Side-chain replacements in a minibinder against the ClpB Clp R domain

The target is the Clp R domain of the chaperone protein ClpB from Chlamydia caviae.

Target sequence: MDKISDAVSEALEKAFELAQSAKNPYVSENHFLKCLLENTESLFYLIIKDIHNNPKLLTSAVDEALSLEPSVIEGSAMPKPSPGLQSLLLDAKQEAKDLGDEYLSGDHVLLAFWKSNKEPFASWKKTVKISLDDLKKLIINIRRG

Starting minibinder sequence: MREIEKRTLSEILDEFLRKYGKNPYEFLDRFVEKREGKGKSEKRILALAVFVIYILELFLYFDEEFFRRR

Backbone model:
Amino acid sequence: MDKISDAVSEALEKAFELAQSAKNPYVSENHFLKCLLENTESLFYLIIKDIHNNPKLLTSAVDEALSLEPSVIEGSAMPKPSPGLQSLLLDAKQEAKDLGDEYLSGDHVLLAFWKSNKEPFASWKKTVKISLDDLKKLIINIRRG
Amino acid sequence: MREIEKRTLSEILDEFLRKYGKNPYEFLDRFVEKREGKGKSEKRILALAVFVIYILELFLYFDEEFFRRR
């Protein structure tokens, strides 16, 4: 699986840079989520905005979670993917494969977060009041338009 | 950990190819091409390349499991 959308690739790169500048030893799923939410033109952000009109609640929770990430005294020049980021990416790749999609994109990443039950996303998800089936239908509609 | 920072991109890619036999250069070209001429230090470019290689290794492992389940 070598095909990753430009938006997801950019978010991964920016997540790496965020962890590196913060001197975190890991690039976590929360670094990735932060960077996905920052690109307001991305498929990921557009879906989030469509299902909940106030994405700032999620962004604020992610910022708080990131502030709790460990930092090293001497900055790590080489943060590596956390176990949580690794599992998230594998789940997203499985979502793409299940849909028969060639590219790993923002909709697959969102489905992976939705199913993962990881904080802070899980608590934010409870505020949205839609089901997984509703999310899948929304994703299909956005992809058609 | 500091020894990874001193390794060249070529050494990292050769190690990846030897272990997995997949050509990561096509994947890395997307990251490098987008960032060419951005003024990033050589150390930061190397660190990003290592991060990308970890992701490629993860996906290669996933593909091996998928094949085994067929």

All structures and binding effects described here come from computation rather than measurement.

If F51W+D63M is introduced into the starting binder, the predicted result is a large impairment. The original F51 lies on helix 3, against target L12, F16, V27, P81 and L85. Farther along that helix, D63 forms a salt bridge with target K93 and a hydrogen bond to the backbone of target M1. The variant cannot be placed reliably, so crowding by tryptophan and loss of the charge are both possible causes.

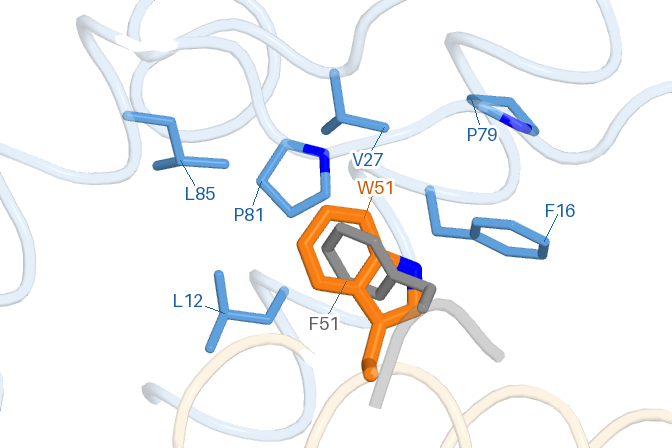
F51W beside target L12, F16, V27, P81 and L85, with the old side chain gray, the new one orange and target residues blue. These views use one predicted model apiece and draw its polar contacts as dashes; some don't hold up in repeat predictions, and the text doesn't count them.

E5K+D63V carries a large predicted loss of affinity. E5, on helix 1, only grazes target M78, whereas valine at 63 cannot supply the aspartate's polar contacts. No dependable complex emerges, and the shared loss of D63 in these two designs suggests that it matters.

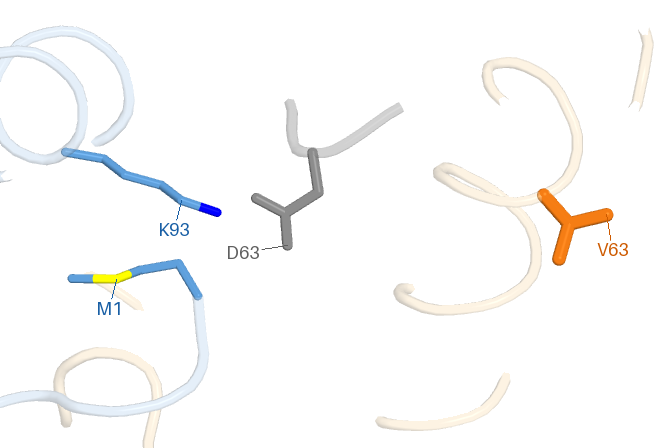
D63V near target M1 and K93, with the variant laid onto the earlier pose.

Consider A47G+F66W, which is predicted to improve binding and becomes the running best. On helix 3, A47 rests against target F16, while glycine only brushes that residue and target M78. Tryptophan takes over the phenylalanine's contact with target K97. A broader ring against the lysine's hydrocarbon stem may help, but the contacts offer no clear explanation.

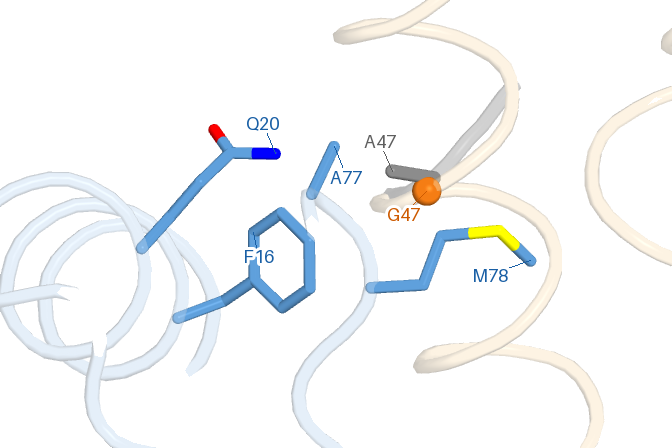
A47G with target F16, Q20, A77 and M78.

Predicted binding by the M1W+L48W+F59M variant trails that of the running best by far. The binder's M1 has no regular partner, but on helix 3, L48 lies against target E13 and F16, and F59 against target I4, L89 and L104. With no trustworthy pose for the variant, disruption of either patch is plausible.

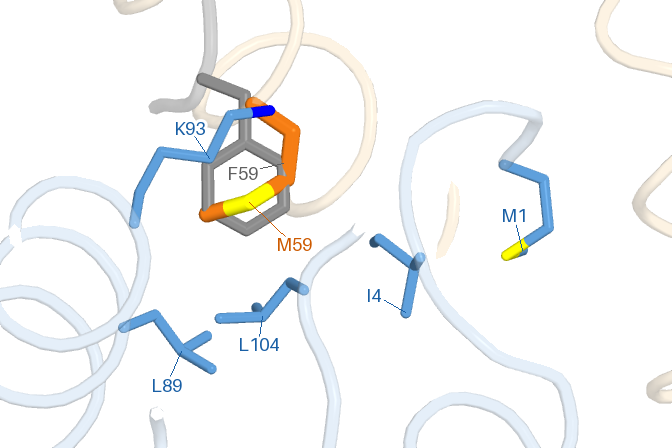
F59M among target M1, I4, L89, K93 and L104.

With E5I+R35Q+R44Q, modelled binding improves, and all three replacements are kept. I5 makes no lasting contact, Q35 on helix 2 just reaches target E13, and Q44 on helix 3 gives up the arginine's hydrogen bond to target Q20. Elsewhere, binder K38 gains a salt bridge to target E13, and binder Y54 a hydrogen bond to target Q86. The benefit may therefore be indirect.

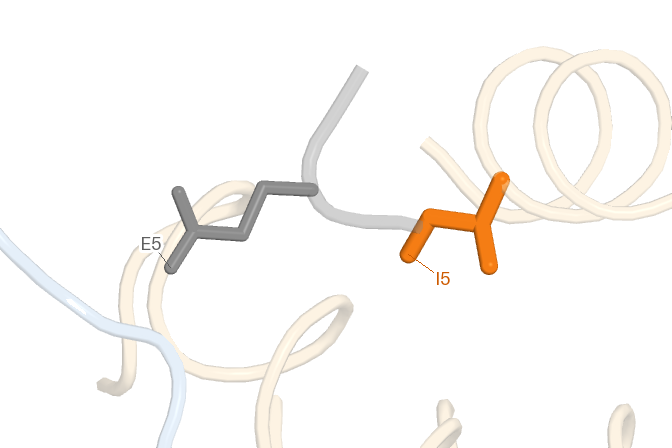
E5I, with the old binder laid onto the new pose and no target residue close enough to draw.

If R30Y+F51L+R69T is introduced, binding is expected to suffer greatly. Binder R30 and R69 have little or no contact, which directs suspicion to F51. Leucine may fill its hydrophobic site less completely than a flat ring does, although the variant's placement is too uncertain to show this.

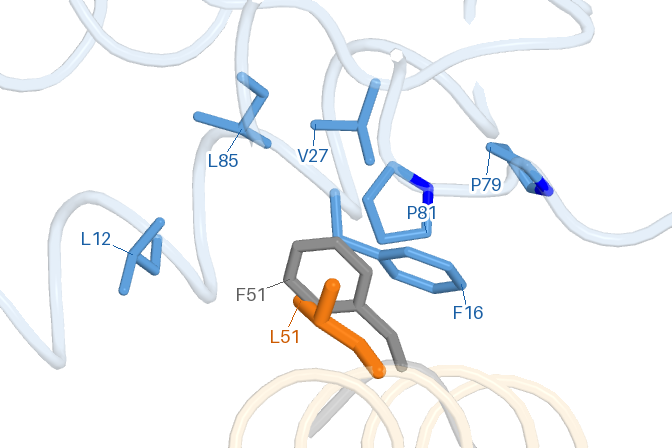
F51L with target L12, F16, V27, P81 and L85.

I55P+D63E also brings a large predicted loss of affinity. Binder I55 lies against target P81 and L89, and D63 now pairs with target K93 and K97. No reliable pose is found. Glutamate preserves the charge, whereas proline removes a backbone hydrogen-bond donor in the middle of helix 3 and is the likelier culprit.

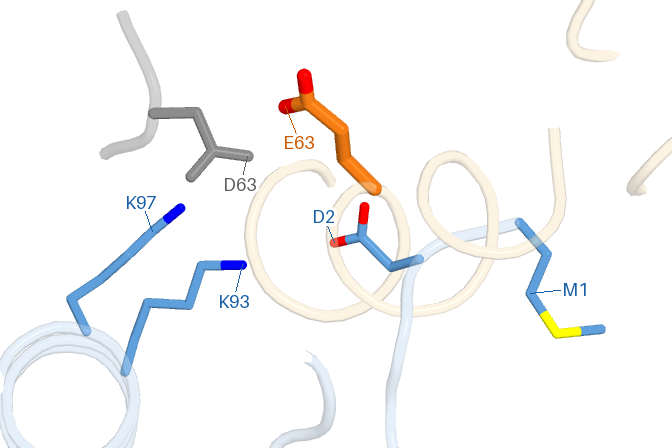
D63E near target M1, D2, K93 and K97, with the variant laid onto the earlier pose.

Consider F59K+F62Y, which weakens modelled binding severely. K59 abandons the phenylalanine's hydrophobic partners and merely skims target M1, D2 and K3. On the same helix, Y62 retains contact with target L90, K93, Q94 and K97 and adds a hydrogen bond to Q94. A charge in place of the nonpolar side chain at 59 seems the larger problem.

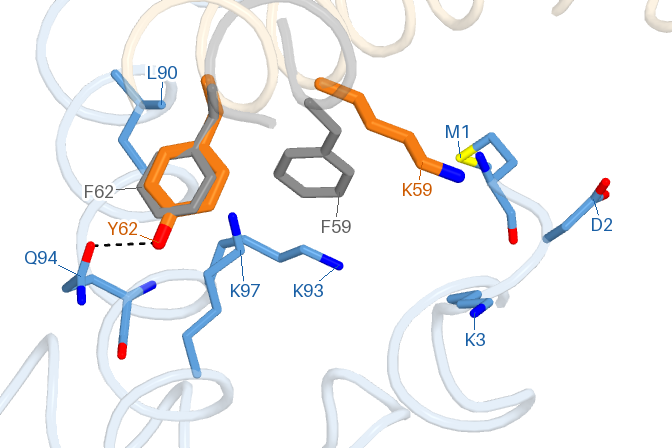
F59K+F62Y with target M1, D2, K3, L90, K93, Q94 and K97.

Computed binding by the R2E+F59L+F62S variant falls short of the running best. Binder position 2 stays clear of the target, and L59 still reaches target I4 and L89, adding a backbone hydrogen bond to K93. Serine, however, loses every contact made by the F62 ring, which probably accounts for the decline.

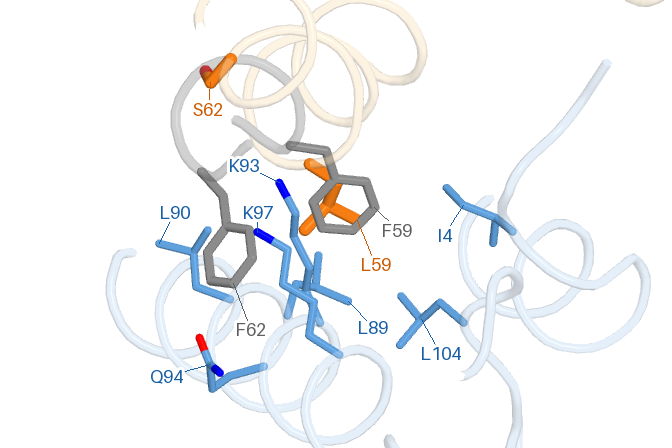
F59L+F62S with target I4, L89, L90, K93, Q94, K97 and L104.

With G47N+Y54T+R69L, predicted binding holds roughly steady, and the running best is unchanged. N47 settles against target F16 and M78, while T54 keeps target P81 but loses the tyrosine's packing and hydrogen bond with Q86. L69 sheds a marginal contact with target Q94. A gain at 47 may offset a loss at 54.

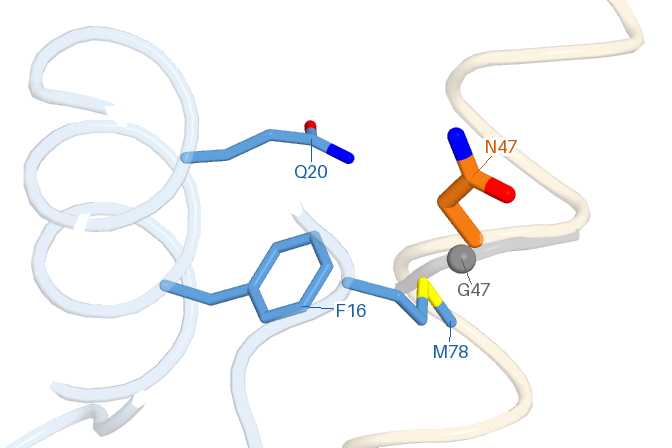
G47N beside target F16, Q20 and M78.

If K6R+V52S+F59L is introduced, the prediction is an improvement, and this design becomes the running best. Neither binder position 6 nor 52 engages the target. L59 keeps target I4 but loses L89 and L104, while binder L58 picks up L89 and binder L48 reaches target E17. These shifts do not clearly explain the gain, but leucine's acceptability at 59 strengthens the earlier case against F62S.

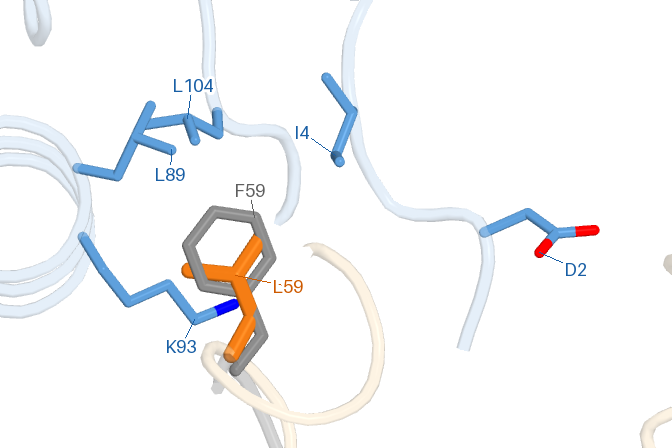
F59L with target D2, I4, L89, K93 and L104.

K40R+L48N+D63E comes with a predicted loss of affinity. In the loop before helix 3, R40 extends the lysine's salt bridge with target E17 to E10 and E13. N48 stays against target E13 and F16 and hydrogen-bonds to E17. E63 keeps both lysine partners but approaches the like charge of target D2. That repulsion, or the cost of stripping water from asparagine, may outweigh the added polar contacts.

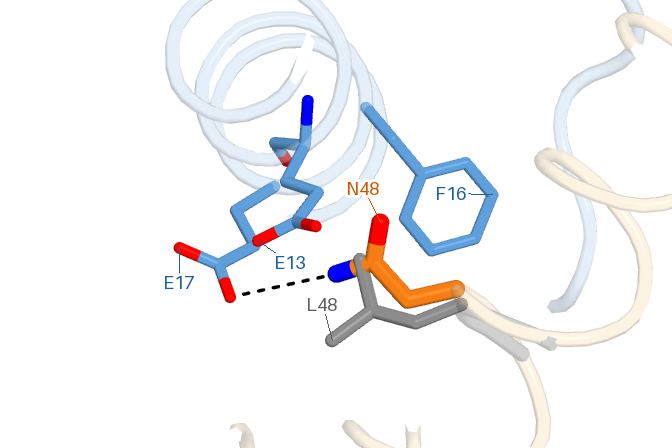
L48N beside target E13, F16 and E17.

Consider F16Q+F51R+F62M, which is expected to worsen binding greatly. The binder's own F16, on helix 1, has no steady partner, but the other replacements remove both rings that make broad contacts. Arginine in particular suits the hydrophobic site at 51 poorly, though no credible pose is available to confirm the cause.

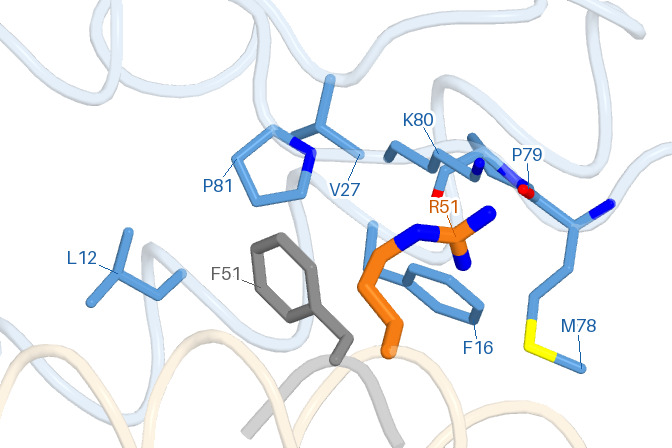
F51R among target L12, F16, V27, M78 and P81, with the variant laid onto the earlier pose.

Predicted binding by the G47L+W66Y+F67R variant surpasses that of the running best, which it replaces. L47 lies against target F16, A77 and M78, where glycine made only glancing contact. Y66 rests on target K97, which the tryptophan had by now left, and R67 has no partner. Binder Q44 also gains hydrogen bonds to target E17 and Q20. Fuller packing at 47 and 66 is a reasonable explanation, though neither is isolated.

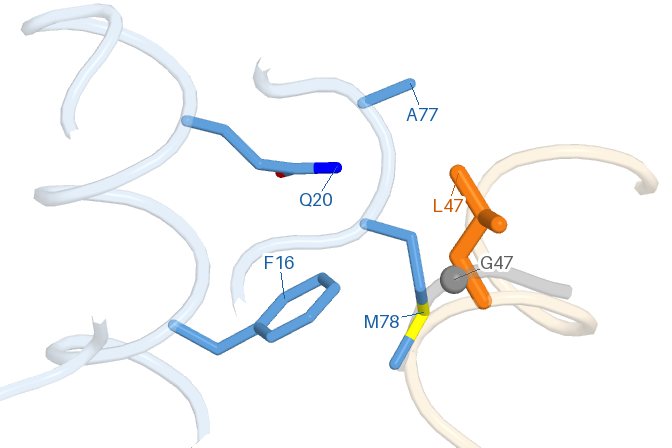
G47L with target F16, Q20, A77 and M78.

With F51Y+L56N+F62Y, modelled binding weakens sharply. Y51 keeps the ring's contacts and hydrogen-bonds to the backbone of target L12. N56 loses a faint contact with target I4, and Y62 loses target Q94. Binder K38 and Q44 also lose their bonds to target E13 and E17, respectively. A hydroxyl in the nonpolar site at 51 may cost more than its hydrogen bond returns.

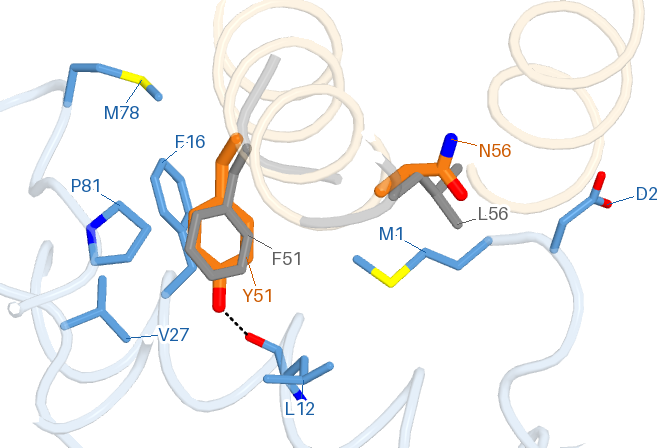
F51Y+L56N with target M1, D2, L12, F16, V27, M78 and P81.

If Q44R+Y54E+F62Y is introduced, binding is predicted to be impaired. R44 trades hydrogen bonds to target E17 and Q20 for a salt bridge to E17. E54 pairs with target K80 but leaves P81 and Q86, and Y62 hydrogen-bonds to target Q94 but leaves K97. The new salt bridges apparently do not repay the lost packing.

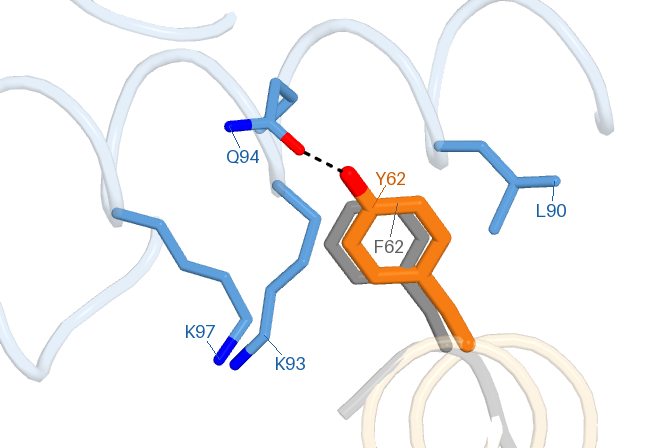
F62Y beside target L90, K93, Q94 and K97.

The best design overall is the one completed by G47L+W66Y+F67R. It differs from the start by E5I+K6R+R35Q+R44Q+A47L+V52S+F59L+F66Y+F67R, and its predicted binding is far better, with a confidently modelled interface.

Final sequence: MREIIRRTLSEILDEFLRKYGKNPYEFLDRFVEKQEGKGKSEKQILLLAVFSIYILELLLYFDEEYRRRR

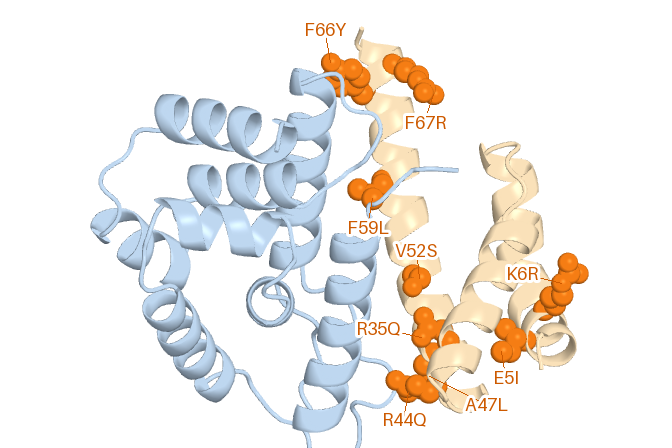
The final complex, with the target pale blue, the binder pale orange and side chains that differ from the start as orange spheres.

The predictions favor a largely nonpolar face on binder helix 3, although no replacement was tested alone. Phenylalanine is preferred at 51, against target L12, F16, V27 and P81, and at 62, against target L90, K93, Q94 and K97. Every design that changed either fared worse, even with tyrosine. Leucines at 47, 48, 58 and 59, isoleucine at 55 and aromatic rings at 54 and 66 complete the face, with 47 tolerating varied sizes.

At the edges, the predictions favor binder D63 beside target K93 and K97, and lysines and glutamines at binder positions 34, 35, 38, 40 and 44 facing target E13, E17 and Q20. They argue against proline within helix 3, charges at 51 or 59, and giving up nonpolar packing for extra hydrogen bonds or salt bridges.